Nanobody replacements against bacteriohemerythrin

Target, bacteriohemerythrin from Bryobacterales: MAFLDWQESFSVKVPELDQQHRRLVDMINRLHDALKAGGDPHVAASILDDLVVYTRHHFSTEERFMEECGYPELEDHRRRHRAMEARVGAFRQEAGEGTIRFQLRLMNFLKEWLQKHILETDMRYSSHVAARHRQ

Starting nanobody (both chains numbered sequentially): QVQLQESGGGLVQPGGSLRLSCAASGSPRNYPTYGWYRQDPGKGRELVALIFAKPDAEYAGSVKGRFTISRDNAKNTVYLEMSSLKPEDTAVYYCNAFVNSKNKYPTEFWGQGTQVTVSS

Predicted structure:
């Protein structure tokens, strides 16, 4: 009964990227559990910081893979990554400080963004890779 | 402002080992997340390993089982122990620190890099 369940439909058929997507899902669930336990806001803030750093790592890996595969929509995908990073930055500039309400808002944004991004944007390069493998 | 200085690079034969060090100065009170990245000529920087403030680590698949990242908070130093080195590990290795900034996007700091060359 996780806040965000991994689903088979999230697989982009690239093991390294699926592992990174699973790590992001796990970090979102850990953040949710820390917030729901009425826990120390410092613990939730620490998990959130780690999650933000990990998204940069993940974006770098994903963009490298797409570049190596010659994926034609790479630049659009990069723009979507930069837009997400800008949204996170804007969130962190709000006057909400480290409050639980702020952390909940950012957590929900990250969950919704990740689900949509995997299913709608990442899935496009999955088809490109699969077409190559059938040749 | 955080300043990072790498050391420990060099020339080594395939199958060999190296230990990279990255000394951080000017670190804020918050415990940074550190990373090691590497870069081939003409390509972007590739993450090799991350270590979080709580000593949890993440590795690139190509180095998992061969490389170990660690940190010594008393010395403000992060290490990359590399074993079973292969020619494809040849790169400039950069230390990175990701410092939490309240109310702003977290700030990244980079070292100048250290060359690792694996060649027979």
């Amino acid at each position: 009964m996780a806040f965000l369940d991994w689903q088979e439909s999230f697989s982009v058929k690239v093991p390294e990227l699926d592992q990174q997507h699973r790590r992001l899902v796990d970090m979102i669930n850990r953040l949710h559990d820390a917030l729901k336990a009425g826990g120390d806001p410092h613990v939730a803030a620490s998990i959130l910081d780690d999650l933000v750093v990990y998204t940069r790592h993940h974006f770098s890996t994903e963009e490298r893979f797409m570049e190596e595969c010659g994926y034609p929509e790479l630049e659009d995908h990069r723009r979507r990554h930069r837009a997400m990073e800008a949204r996170v930055g804007a969130f962190r500039q709000e006057a909400g400080e480290g409050t639980i309400r702020f952390q909940l808002r950012l957590m929900n944004f990250l969950k919704e963004w990740l689900q949509k991004h995997i299913l709608e944007t990442d899935m496009r390069y999955s088809s490109h890779v699969a077409a190559r493998h059938r040749q | 402002q955080v300043q990072l200085q790498e050391s420990g690079g060099g020339l080594v034969q395939p199958g060999g080992s190296l230990r990279l060090s990255c000394a951080a100065s000017g670190s804020p009170r918050n415990y940074p997340t550190y990373g090691w990245y590497r870069q081939d000529p003409g390509k972007g920087r590739e993450l090799v390993a991350l270590i979080f403030a709580k000593p949890d680590a993440e590795y690139a698949g190509s180095v998992k089982g061969r490389f170990t990242i660690s940190r010594d908070n008393a010395k403000n130093t992060v290490y990359l122990e590399m074993s079973s080195l292969k020619p494809e590990d040849t790169a400039v290795y950069y230390c990175n620190a990701f410092v939490n900034s309240k109310n702003k996007y977290p700030t990244e700091f980079w070292g100048q890099g250290t060359q690792v060359t694996v060649s027979s």

All structures and binding outcomes here are computed predictions, not measurements.

1. Problem: In the binder's CDR2 loop, Phe52 rests against target Met27, Asp50 and Tyr54, while binder Lys54 and Pro55 lack steady partners. Does p.Phe52Leu/p.Lys54Ala/p.Pro55Ser bind better or worse than the starting design? Solution: Better; predicted binding improves, and this mutant becomes the current lead. Leu52 touches only target Asp50, but binder Ser55 and the Ala54 backbone hydrogen-bond to target Arg30 and Asp50. The binder's Ala53 backbone also bonds to that aspartate. This network may outweigh a lost salt bridge between binder Asp56 and target Arg23, though no single replacement can be credited.

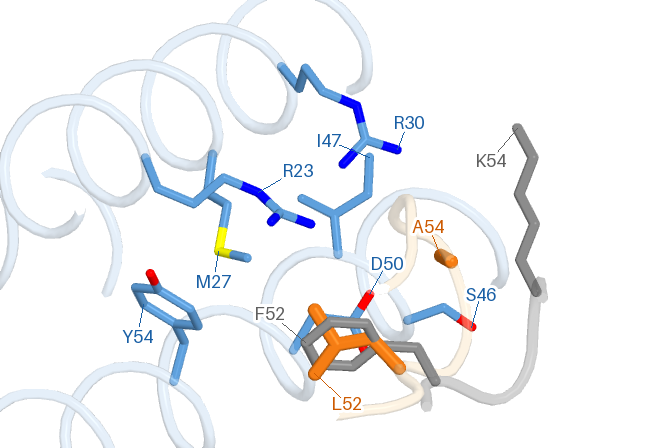
Replacements p.Phe52Leu/p.Lys54Ala near target Met27, Arg30 and Asp50, with old side chains gray, new ones orange and target residues blue. Throughout, dashed lines are the polar contacts of just the one model drawn; only those that persist from model to model count as bonds in the text.

2. Problem: The backbone of CDR2 Ala53 hydrogen-bonds to target Asp50. Is p.Ala53Pro a stronger binder, a weaker binder or no change? Solution: A much weaker binder, as modelled. Pro53 touches target Asp50 without the bond, and binder Ala54 and Ser55 lose their bonds to target Arg30. Proline has no backbone hydrogen to donate, which probably unsettles the whole network.

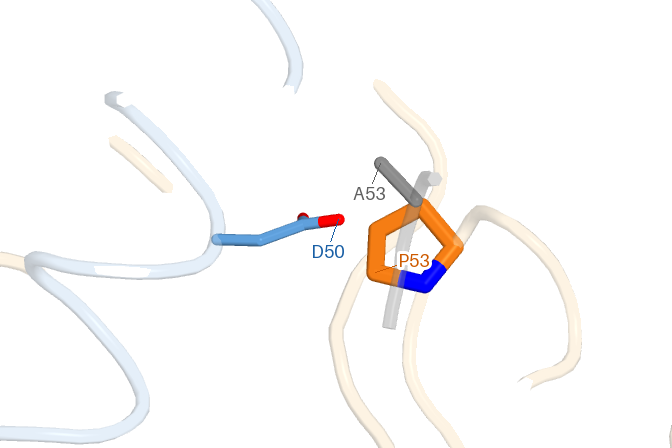
Replacement p.Ala53Pro beside target Asp50.

3. Problem: CDR2 Leu50 lies against target Tyr54 and His57. Does p.Leu50Gly weaken binding? Solution: Yes, predicted binding falls sharply. No reliable placement emerges for this mutant. Glycine presumably removes nonpolar cover from the two target rings and loosens the binder's backbone.

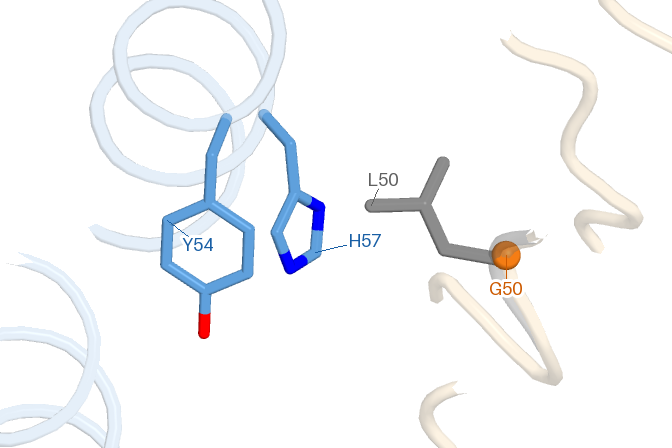
Mutant p.Leu50Gly overlaid on the earlier pose, with target Tyr54 and His57.

4. Problem: CDR2 Leu52 touches target Asp50. Does p.Leu52Asp bind better or worse than the current lead? Solution: Far worse; computed binding drops. The docking is uncertain, but setting one negative charge beside another is a likely cause.

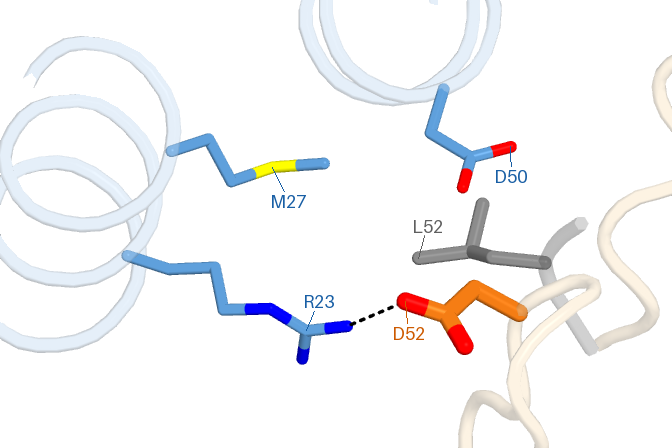
Replacement p.Leu52Asp with target Arg23, Met27 and Asp50.

5. Problem: Binder Leu52 meets target Asp50, CDR3 Phe98 meets target Val53 and Arg56, and the CDR3 Lys104 backbone bonds to target Arg92. Where does p.Leu52Asp/p.Phe98Tyr/p.Lys104Trp belong: stronger, weaker or unchanged? Solution: Much weaker in the prediction, with no dependable binding geometry. Asp52 is already damaging alone and could suffice, so the other replacements cannot be judged here.

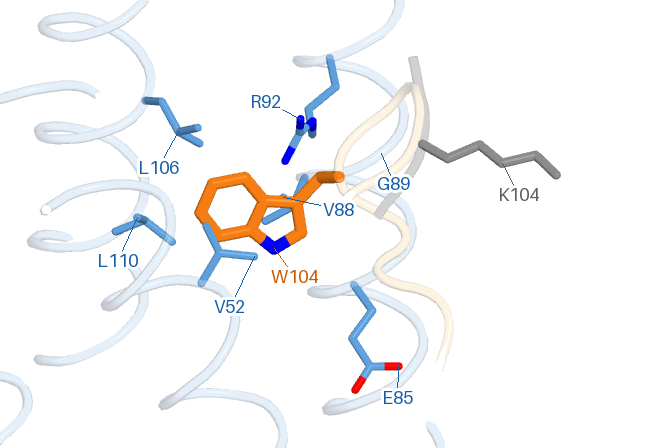
Replacement p.Lys104Trp overlaid on the earlier pose, near target Glu85, Val88 and Arg92.

6. Problem: CDR1 Pro32 makes no lasting target contact. Does p.Pro32His weaken binding? Solution: No, it strengthens predicted binding and joins the current lead. His32 lies against target Asp49 and hydrogen-bonds to target Asp50. A hydrogen-bond donor suits this acidic patch, apparently more than offsetting the contacts lost by binder Leu47 and Asn103.

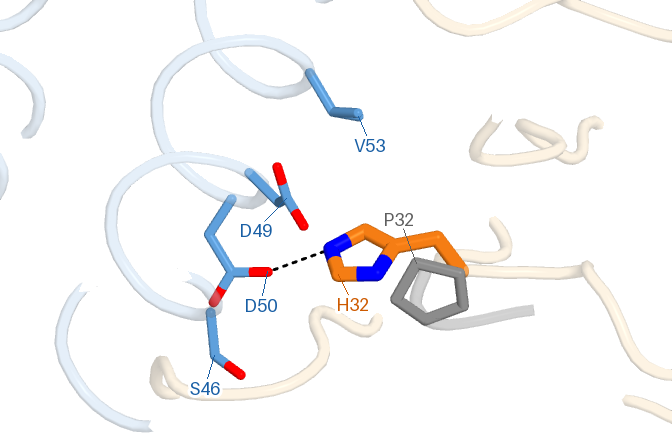
Replacement p.Pro32His with target Ser46, Asp49, Asp50 and Val53.

7. Problem: Binder Leu52 touches target Asp50, and CDR3 Asn100 hydrogen-bonds to target Asp49. CDR3 Tyr105 nestles among target Val52, Arg56, Glu85 and Val88, bonding to that valine's backbone at position 52. Does p.Leu52Phe/p.Asn100Phe/p.Tyr105Gly bind better or worse than the current lead? Solution: Far worse by prediction, and the complex cannot be modelled confidently. Losing the tyrosine's many contacts is a plausible cause, though either phenylalanine could contribute.

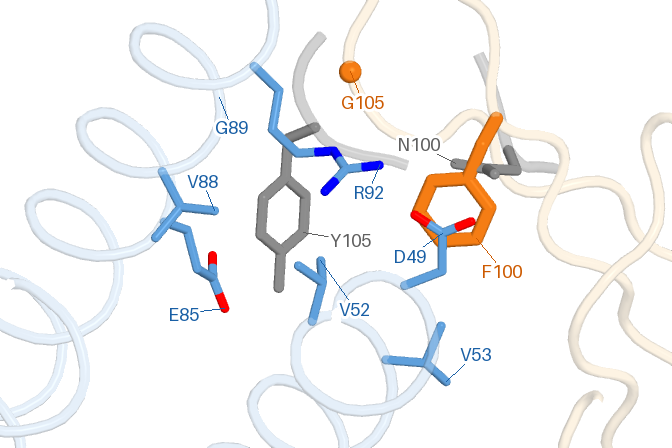
Replacements p.Asn100Phe/p.Tyr105Gly with target Asp49, Val52, Glu85 and Val88.

8. Problem: Binder Phe98 now contacts target Val53, Arg56 and His57. Is p.Phe98Tyr stronger, weaker or unchanged? Solution: A weaker predicted binder. Tyr98 keeps the first two contacts, but both it and framework Tyr37 lose hold of target His57. The added hydroxyl seems to disturb this corner, and new contacts from binder Leu47 and Asn103 do not compensate.

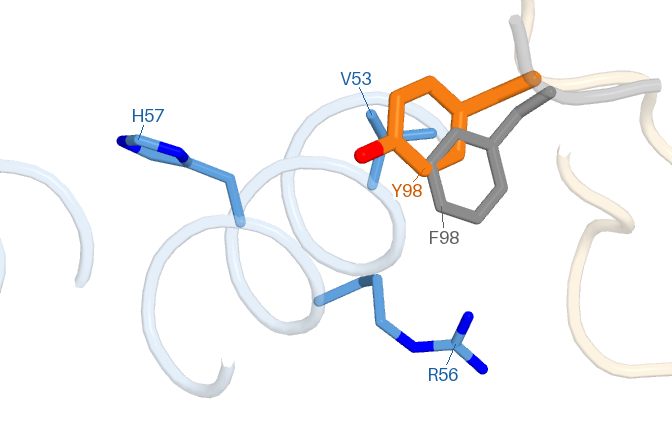
Replacement p.Phe98Tyr with target Val53, Arg56 and His57.

9. Problem: CDR3 Val99 has no steady partner on the target. Does p.Val99Ala weaken binding? Solution: No, predicted binding looks about the same, and the current lead keeps valine. Ala99 also finds no partner, suggesting that this side chain matters little to the interface.

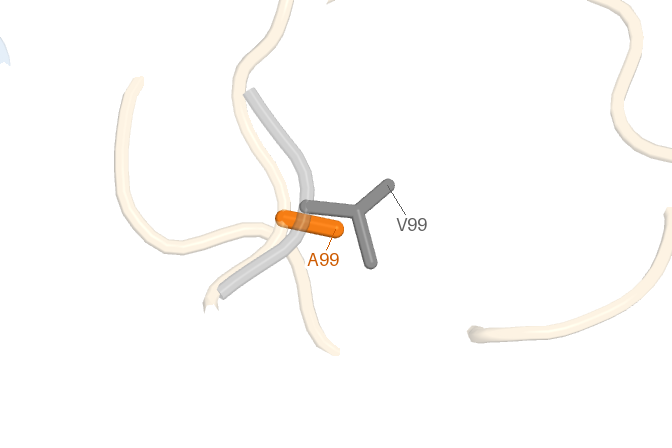
Replacement p.Val99Ala, with no target residue near enough to draw.

10. Problem: The CDR2 Asp56 backbone bonds to target Arg23, binder Tyr105 fills its site by target Val52 and Glu85, and CDR3 Thr107 has no stable contact. Does p.Asp56Pro/p.Tyr105Glu/p.Thr107Asp bind better or worse? Solution: Far worse; modelled binding drops and the nanobody shifts. Pro56 keeps the backbone bond and Asp107 gains a salt bridge to target Arg92, but binder Glu105 holds nothing steadily. Losing the tyrosine probably outweighs the new charge pair, although this mutant does not separate the effects.

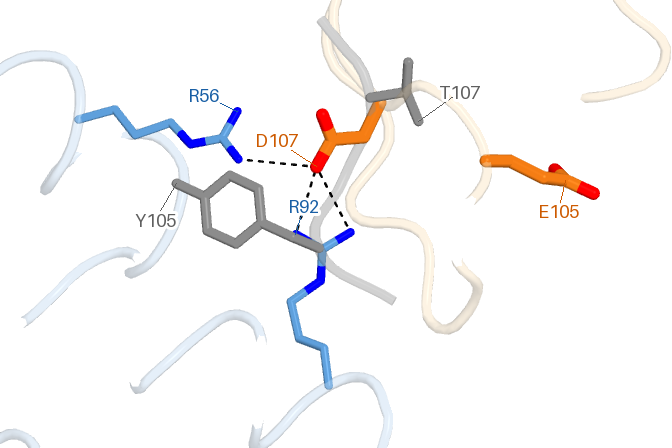
Replacements p.Tyr105Glu/p.Thr107Asp near target Arg56 and Arg92, with the old binder overlaid on the new pose.

11. Problem: CDR2 Ala57 grazes target Arg23, CDR3 Lys102 grazes target Glu97, and binder Phe98 covers target Val53, Arg56 and His57. Which bin fits p.Ala57Asp/p.Phe98Ser/p.Lys102Phe: stronger, weaker or no change? Solution: Weaker, as computed. The Asp57 backbone bonds to target Arg23, but binder Phe102 has no steady partner and Ser98 only brushes target Val53. Binder Tyr37 again releases target His57. The missing ring at binder position 98 is a likely, unproven cause.

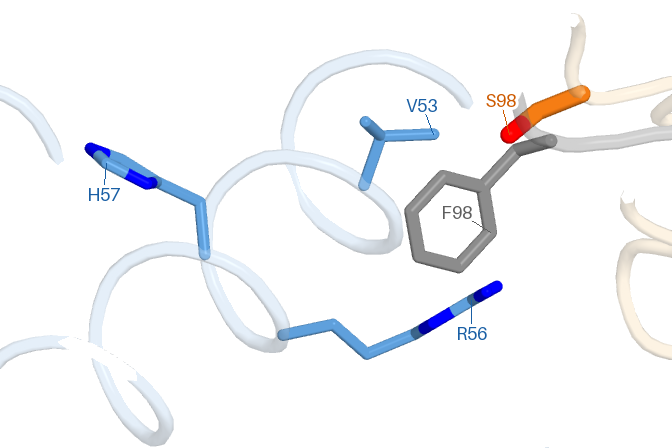
Replacement p.Phe98Ser with target Val53, Arg56 and His57.

12. Problem: Binder Tyr105 bonds to the target's Val52 backbone and contacts target Val52, Arg56, Glu85 and Val88. Does p.Tyr105Glu alone weaken binding? Solution: Yes, greatly, according to the prediction. Glu105 gives up those contacts and sits near the like charge of target Glu85. Lost aromatic packing probably hurts, with repulsion adding to the cost.

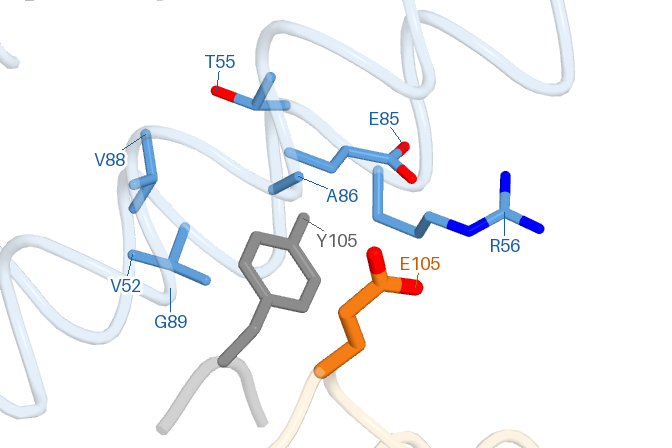
Replacement p.Tyr105Glu with target Val52, Arg56, Glu85 and Val88.

13. Problem: CDR2 Glu58 forms a salt bridge with target Arg23 and a hydrogen bond with target Tyr54. Binder Ala53 bonds to target Asp50, and binder Tyr105 sits by target Glu85. Does p.Ala53Glu/p.Glu58Arg/p.Tyr105Glu bind better or worse? Solution: Far worse; expected binding drops, and no trustworthy arrangement appears. Each replacement could bring like charges together, but Glu105 alone may account for the loss.

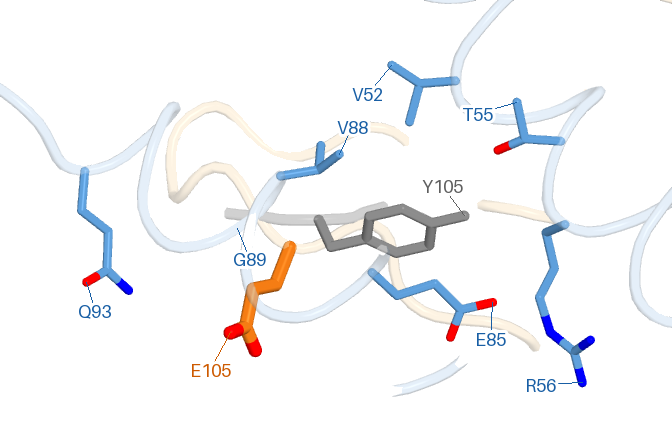
Replacement p.Tyr105Glu overlaid on the earlier pose, near target Val52, Glu85 and Val88.

14. Problem: Binder Ser55 bonds to target Arg30 and Asp50, binder Phe98 covers target Val53, Arg56 and His57, and CDR3 Asn103 skims the surface around target Gln93. Is p.Ser55Asn/p.Phe98Tyr/p.Asn103Arg stronger, weaker or unchanged? Solution: A much weaker predicted binder. Asn55 loses the serine's bonds, and Arg103 hardly reaches the target. Binder Tyr98 here gains a hydrogen bond to target His57. Since Tyr98 alone costs less, the disrupted CDR2 network plausibly deepens the loss.

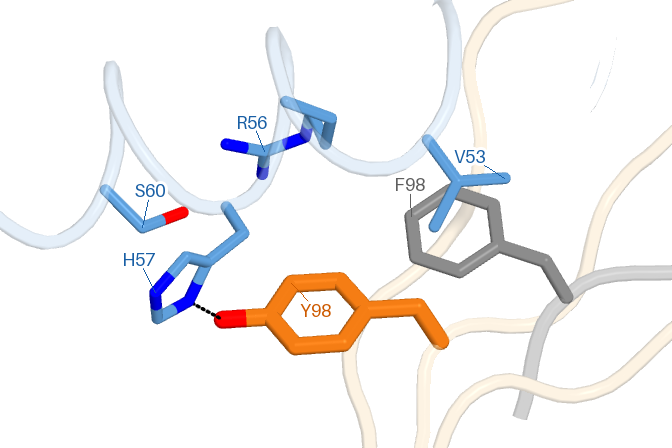
Replacement p.Phe98Tyr with target Val53, Arg56, His57 and Ser60.

15. Problem: CDR3 Asn100 hydrogen-bonds to target Asp49. Does p.Asn100Met weaken binding? Solution: No, it strengthens predicted binding, and the replacement is kept. Met100 rests against target Asp49 without the bond. Its flexible side chain may fit the surface better, but the contacts alone do not explain the gain.

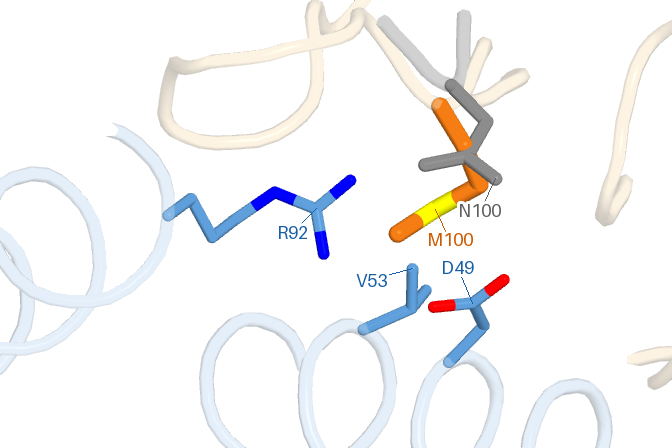
Replacement p.Asn100Met with target Asp49, Val53 and Arg92.

The best design, p.Pro32His/p.Phe52Leu/p.Lys54Ala/p.Pro55Ser/p.Asn100Met, has a confidently modelled interface and is predicted to bind far better than the start: QVQLQESGGGLVQPGGSLRLSCAASGSPRNYHTYGWYRQDPGKGRELVALILAASDAEYAGSVKGRFTISRDNAKNTVYLEMSSLKPEDTAVYYCNAFVMSKNKYPTEFWGQGTQVTVSS

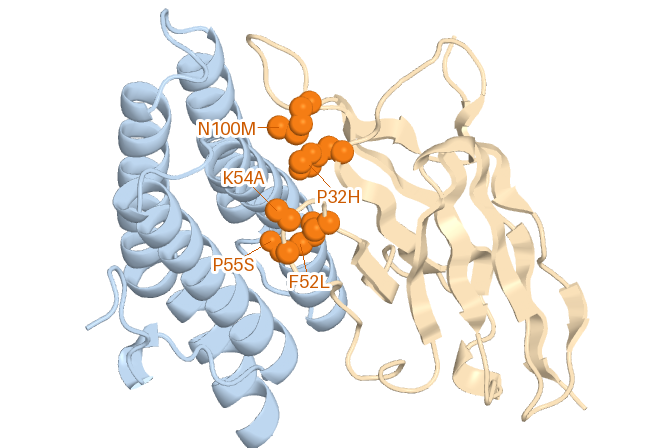
The final complex, with the target pale blue, the binder pale orange and side chains that differ from the start as orange spheres.

The predictions favor a binder that surrounds target Asp50 and Arg30 with hydrogen bonds, using His32, a small polar Ser55 and the backbones of Ala53 and Ala54. They also favor nonpolar and aromatic packing: binder Leu50 on target Tyr54 and His57, binder Phe98 on target Val53, Arg56 and His57, binder Met100 on target Asp49, and binder Tyr105 among target Val52, Glu85 and Val88. Binder Glu58 and Glu108 pair with target Arg23 and Arg56 respectively, although neither is tested alone. In the binder, the predictions disfavor glycine at 50, proline at 53, negative charge at 52 or 105, and even an added hydroxyl on Phe98.